# Shaping a minibinder for RimM

How can a small protein cover exposed hydrophobic side chains while also satisfying the charged groups beside them? That is the problem posed by this site on ribosome maturation factor RimM from Myxococcota, where valines, prolines and a phenylalanine lie near lysine, arginine and glutamate.

Target sequence: MAPPAEGELVPVGVVSKPHGVKGEVRLHPFNADSPLWGKKQKKRLAEAFLAAPGEGPRPCVVTSARKGPKYVILTLEGVVGREAADALRGHELHIPREALPPLAEDEFYLLDLEGLALERDGERVGEVARVLEYPASVCLEVRFPDGVREIPILEPWVQGIDVEAGVIELGPWDDLPVRD

Starting binder, 65 residues: MEKRVNIRLKYPEGEIIDFVIEKIDGKWKLVSVTFEGFKSDDEIDEYRIVVEAIVRNYAELLGLR

Computed backbone of the complex, before any changes:
């Protein structure tokens, strides 16, 4: 089976060691508080992938996931016995981005910001082209009618983000230079 | 100036991991790590795997949260 199209898989945790002797593994979530690991979320793991360190993700079948206080205990199809589970140390579990649970109302993913309209006083003034990460900040690369500017994701420049409405509320922005 | 981030993981039995990461040449790298309250070197080895995976994925994990 060919690997799925790129850009859509996200890492959700890492296998640290075998759990017991029957082939279960300990998965340490990167976000332990995510609803992904809750009851009735098995469908979100229906399309799952494991990536060995330094390699691309390859399909796997998660047959069970049970959350403990420090880690999730996974059962994977075809992984039988402690030795097979031990071979999975360091592998990272990936799922499609669209399989992630909805965020809380005031949360968002940076990837959701691309393409959003920037508005000031209800008027569209620009659109997010990219999200830029710098050592001290995260910025939006925004296309305005007169050029491209970098807008820090900080007050006073970004005053609100509403991903559902597709809008970023912009503060004063004309003091920022147009990028050559 | 290079960005440094200090991260603390706390676990239910009182285990603490403190680690420092620094963005070097566009990639996050582990600078230092300490483990407190762990019972054995084998357990520390398990959690070192977790720390390394967080560092490897830190930029993407920021984008997810």
């Amino acid at each position: 089976m060919a690997p799925p199209a790129e850009g859509e898989l996200v890492p959700v945790g890492v296998v640290s060691k075998p759990h017991g002797v029957k082939g279960e593994v300990r998965l340490h979530p990167f976000n332990a508080d995510s609803p992904l690991w809750g009851k009735k979320q098995k469908k979100r793991l229906a399309e799952a992938f494991l990536a060995a360190p330094g390699e691309g993700p390859r399909p796997c079948v998660v047959t069970s996931a049970r959350k403990g206080p420090k880690y999730v205990i996974l059962t994977l199809e075809g992984v039988v016995g402690r030795e097979a589970a031990d071979a999975l140390r360091g592998h990272e579990l990936h799922i499609p981005r669209e399989a992630l649970p909805p965020l809380a109302e005031d949360e968002f993913y940076l990837l959701d910001l691309e393409g959003l309209a920037l508005e000031r006083d209800g008027e569209r003034v620009g659109e997010v082209a990219r999200v830029l990460e710098y050592p001290a900040s995260v910025c939006l690369e925004v296309r305005f009618p007169d050029g491209v500017r970098e807008i820090p994701i900080l007050e006073p420049w970004v005053q609100g983000i509403d991903v559902e409405a597709g809008v970023i509320e912009l503060g004063p922005w004309d003091d920022l230079p147009v990028r050559d | 100036m290079e960005k440094r981030v200090n991260i603390r993981l706390k676990y239910p039995e009182g285990e603490i991991i403190d680690f420092v990461i620094e963005k070097i040449d566009g990639k996050w790298k582990l600078v230092s790590v300490t483990f407190e309250g762990f019972k054995s070197d084998d357990e520390i080895d398990e959690y070192r795997i977790v720390v390394e995976a967080i560092v490897r994925n830190y930029a993407e994990l920021l984008g997810l949260r």

All structures and binding effects here are computed predictions, not experimental measurements. The binder starts with its helix along the target's V14, H28 and F30, and with several glutamates facing target K70. Each variant is compared with the parent sequence, the best design so far, and substituted positions always belong to the binder.

## What follows from Y to A at position 11, A to H at position 53 and L to V at position 64?

Predicted affinity falls sharply, and no reliable pose emerges. In the parent, strand residue Y11 grazes target K70, while on the helix A53 rests against target V14 and F30, and L64 against target V10. Histidine may crowd alanine's small space, though any of the three could be responsible.

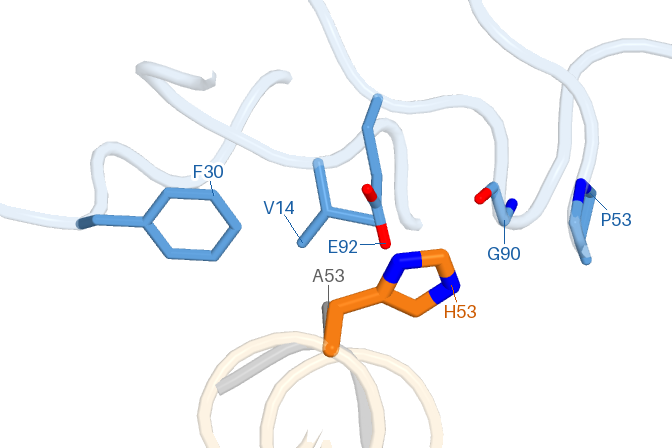
A to H at position 53, overlaid on the parent's pose near target V14 and F30, with the old side chain gray, the new orange and the target blue. Dashes in these pictures mark polar contacts in a single prediction; the discussion ignores those that don't recur across predictions.

## How do K to I at position 3, L to R at position 64 and R to H at position 65 fare?

The variant is predicted to bind more weakly. In a shifted pose, I3 meets target R179 and H65 brushes target L110, but R64 only skims target E8 and V10. Losing leucine's hydrophobic packing on V10 is a plausible cost.

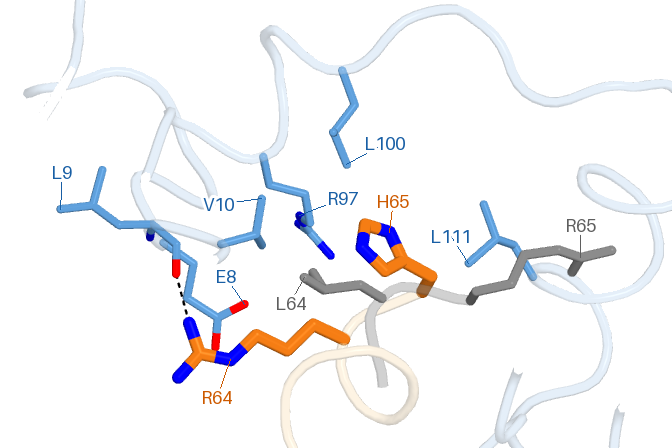
L to R at position 64 and R to H at position 65, with target E8, V10 and L111.

## What about E to R at position 46 and E to D at position 60?

The pair is predicted to be severely damaging, leaving no dependable pose. The parent's helix residue E46 hydrogen-bonds to target S16 and H28, lies against K17 and forms a salt bridge with R26. Arginine would put positive charge into that basic pocket, probably a bigger disturbance than shortening E60 beside target P11.

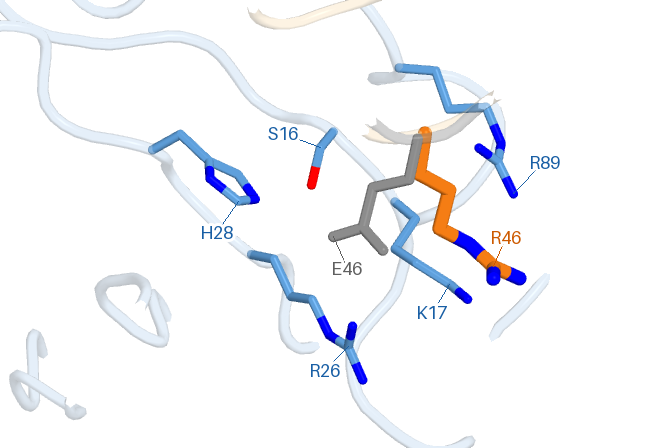
E to R at position 46, overlaid on the parent's pose near target S16, K17, R26 and H28.

## What does G to Q at position 63 do?

It is predicted to be tolerated, with no clear gain. Near the helix end, glycine's faint contact with target L111 gives way to an equally faint one with target R97.

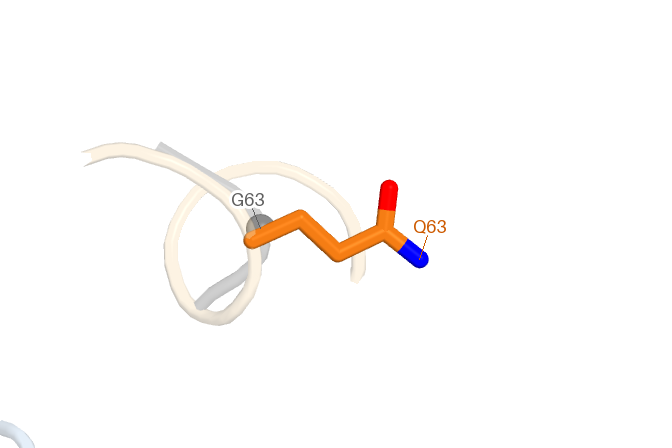
G to Q at position 63, with no target residue close enough to draw.

## How do E to Q at position 13 and A to W at position 59 compare?

Together they are computed to be unfavorable. Neutral Q13 cannot keep the loop's salt bridge with target K70, and binder P12 also leaves that lysine as the pose shifts. W59, like the alanine, finds no steady partner, so the lost charge pair is the likelier cause.

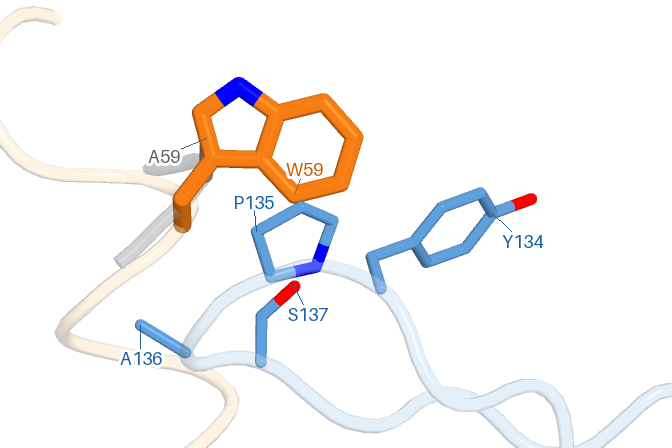
A to W at position 59, near target Y134 and P135.

## What happens with E to F at position 15 and E to D at position 60?

Predicted affinity falls. Strand residue F15 lies against target K70 where glutamate paired with its charge, and binder E43 loses its K70 bridge too. D60 still touches target P11, and binder D42 gains a bridge to target K17. Again, K70 seems to prefer acidic partners.

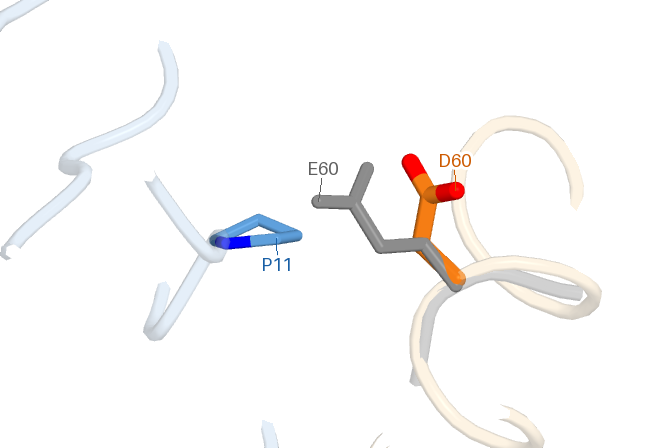
E to D at position 60, beside target P11.

## What comes of R to K at position 65?

The substitution is predicted to be harmless, without helping. The terminal arginine has no steady contact, and lysine only brushes target R97, L103 and Y109. Binder Y58 picks up target L111.

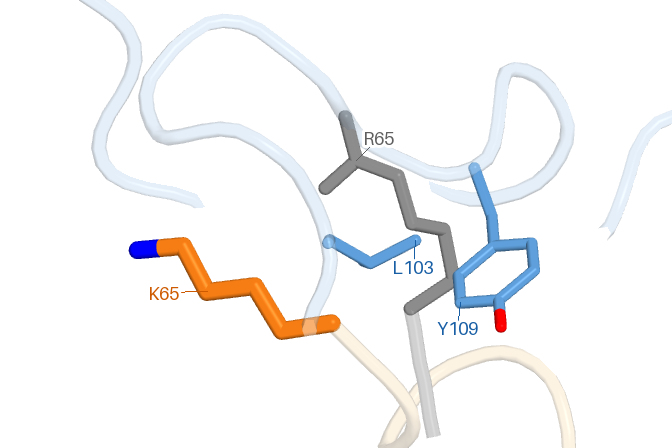
R to K at position 65, near target L103 and Y109.

## And K to R at position 3?

Predicted affinity holds level. Both side chains are positive, and neither engages the target steadily from this loop.

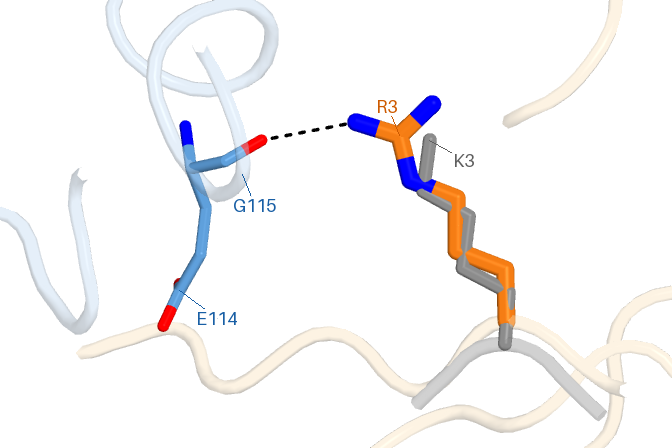
K to R at position 3, near target E114 and G115.

## What does R to Q at position 65 bring?

The variant is predicted to bind about as well as the parent. Glutamine settles against target Y109 in a shifted pose, suggesting that this parent does not need a terminal positive side chain.

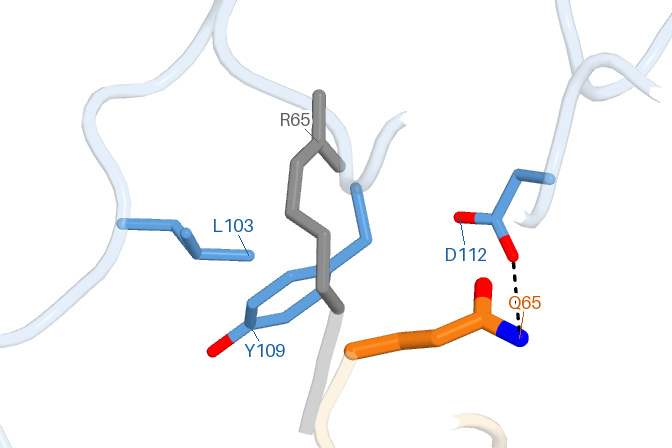
R to Q at position 65, near target L103, Y109 and D112.

## What follows from M to S at position 1, K to E at position 10 and E to V at position 60?

The combination is predicted to be advantageous and becomes the parent sequence. S1 hardly reaches target Y134, and position 10 still has no steady contact. V60 offers target P11 a nonpolar neighbor in place of an acid, plausibly a better match. The pose shifts, bringing binder G63 into a backbone hydrogen bond with target L111 and binder L64 against the same leucine.

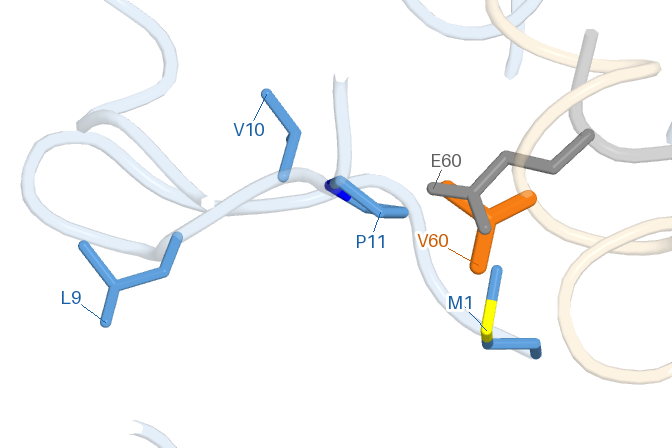
E to V at position 60, with target M1, V10 and P11.

## What does G to Q at position 63 do in this parent?

Predicted affinity rises, and Q63 is carried forward. Glycine makes backbone hydrogen bonds with target L110 and L111, whereas glutamine adds a side chain that rests on target P3. This substitution was neutral earlier, so its value apparently depends on the surrounding sequence and pose.

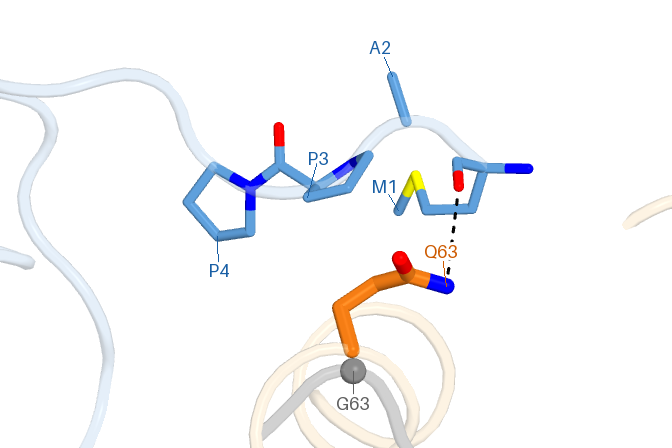
G to Q at position 63, near target P3 and P4.

## How do K to E at position 3, Y to I at position 47 and R to W at position 65 fare?

They are predicted to be harmful. E3 stays clear of the target, and W65 turns a marginal position into contacts with target N31, S34 and L100. However, helix residue I47 scarcely reaches target H28, which tyrosine's ring covered, and binder Q63 leaves target P3. These losses may outweigh the gains.

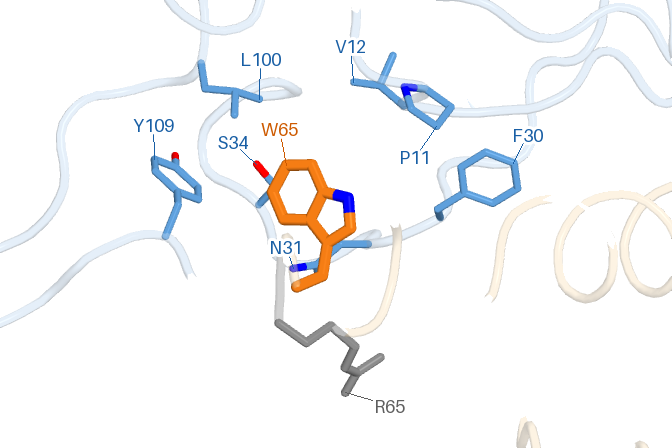
R to W at position 65, among target N31, S34 and L100.

## What about L to E at position 61, Q to N at position 63 and R to W at position 65?

This variant is predicted to bind more weakly. Position 61 trades leucine's packing on target F30 for a glutamate against target L110, and the shorter N63 loses target P3. W65 finds target V12 and L100, but the shifted pose separates binder V60 from target P11. Disrupted hydrophobic packing is a reasonable explanation.

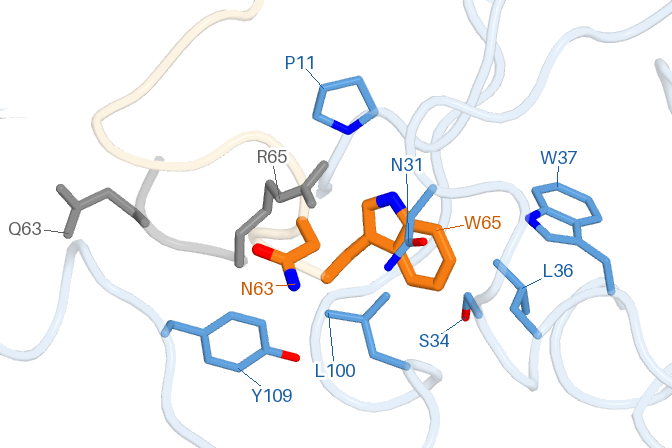
Q to N at position 63 and R to W at position 65, with target N31, L100 and Y109.

## What happens with E to P at position 2 and L to R at position 9?

The pair is computed to be favorable, and both join the parent sequence. Neither original residue has a steady target contact, nor does P2. From the first strand, R9 reaches the backbone of target P29 and F30, where arginine can donate hydrogen bonds that leucine's side chain cannot. That probably accounts for the gain, even though binder I49 loses target R89.

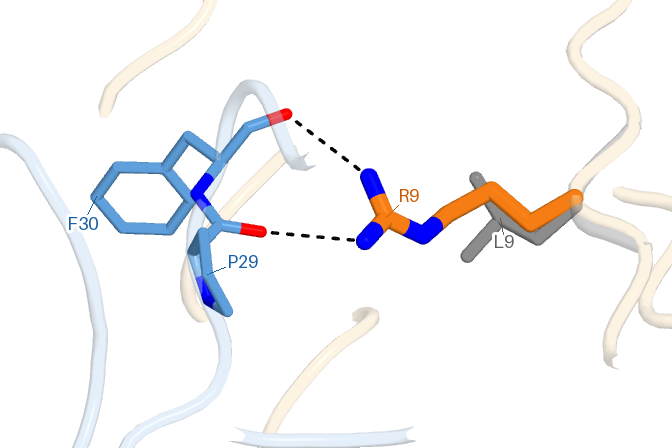
L to R at position 9, beside target P29 and F30.

## How do E to L at position 46 and L to N at position 62 compare?

Predicted affinity falls steeply. L46 keeps contact with target K17 but gives up the hydrogen bonds to S16 and H28 and the bridge to R26. N62 gains a hydrogen bond to target E133, which the leucine only grazed, apparently too little compensation.

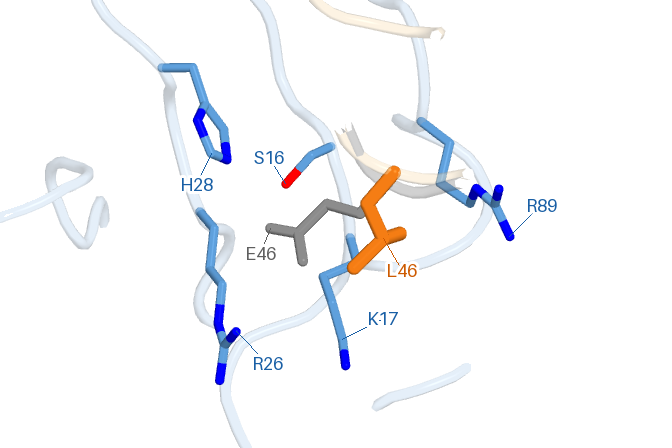
E to L at position 46, among target S16, K17, R26 and H28.

## What comes of P to K at position 2 and V to Y at position 60?

The substitutions are predicted to be damaging. Position 2 remains free. Y60 keeps target P11, exchanges M1 for V10 and makes a backbone hydrogen bond to N31. Its bulk may drive the accompanying shift, in which binder R9 loses target P29, I49 loses target S16 and R56 loses target P53.

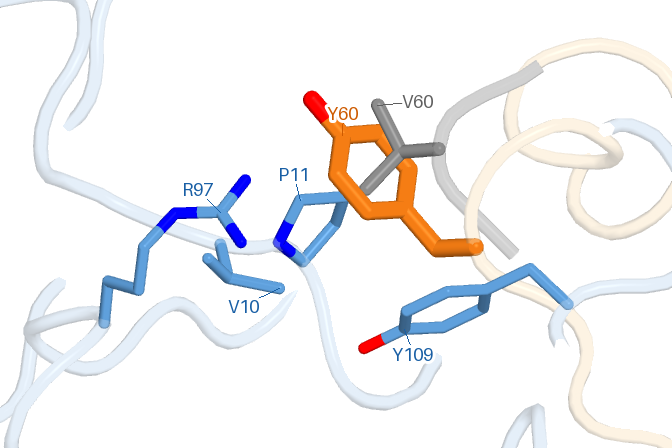
V to Y at position 60, near target V10 and P11.

## And V to D at position 60?

Predicted affinity falls. Aspartate still touches target P11 but loses target M1, and binder Q63 slips off target P3 as the pose moves. This lone substitution supports the idea that the patch prefers a nonpolar side chain to an acid.

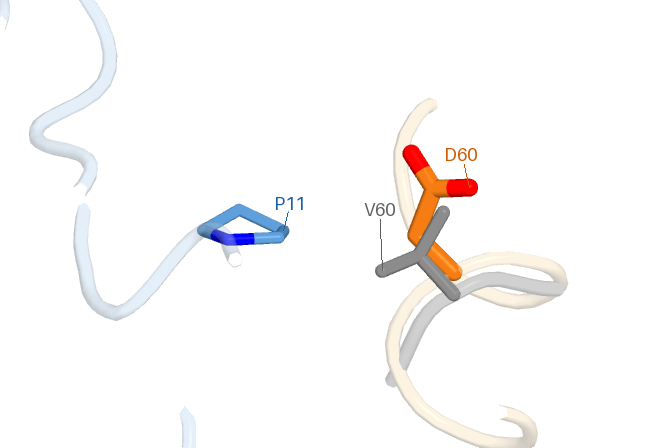
V to D at position 60, beside target P11.

## What follows from E to D at position 13, E to P at position 46 and Q to G at position 63?

The set is computed to be strongly unfavorable, with no trustworthy pose. It shortens a partner of target K70 and removes the side chain resting on target P3. Proline also erases the polar network of binder E46 and probably distorts the helix.

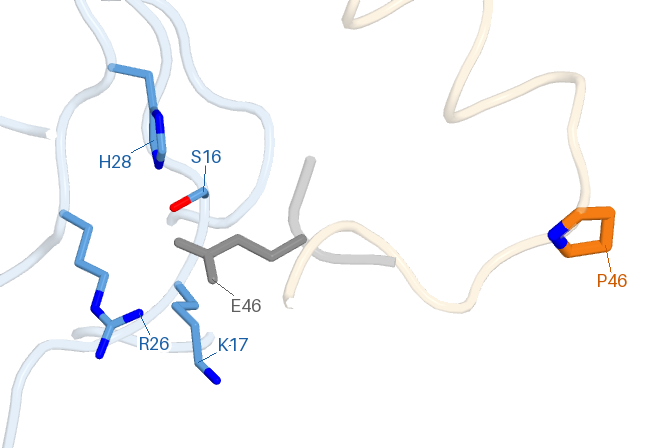
E to P at position 46, overlaid on the parent's pose near target S16, K17, R26 and H28.

## What the target wants from a binder

The best design overall carries S1, P2, R9, E10, V60 and Q63. It is predicted to bind far more tightly than the starting binder, with a confidently modelled interface.

Final sequence: SPKRVNIRREYPEGEIIDFVIEKIDGKWKLVSVTFEGFKSDDEIDEYRIVVEAIVRNYAVLLQLR

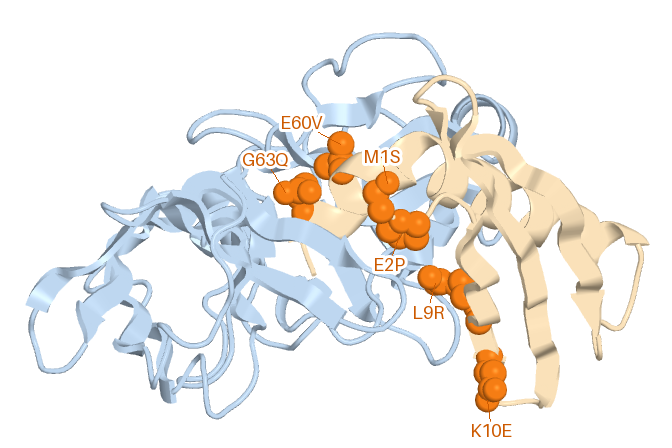
The final complex, with the target pale blue, the binder pale orange and the substituted side chains as orange spheres.

The predictions favor glutamate at binder position 46, facing target S16, H28 and R26. Every variant replacing it fares far worse, although each has other substitutions too. They also favor acids at binder positions 13, 15 and 43 around target K70, and R9 reaching the target backbone.

Along the binder helix, the favored pattern is aromatic Y47 on target H28, small A53 and hydrophobic V50, I54 and L61 over target V14 and F30, and L64 on target V10. Binder R56 and N57 supply polar partners for target E92. Compact, nonpolar V60 suits target P11, and with it in place Q63 reaches target P3.

The predictions argue against stripping acids from the basic patches, adding charge at positions 60, 61 or 64, and probably adding bulk at 53 or 60. Positions 3 and 65 accept modest changes in the starting binder, but extra contacts at the terminus do not appear to repay losses along the helix.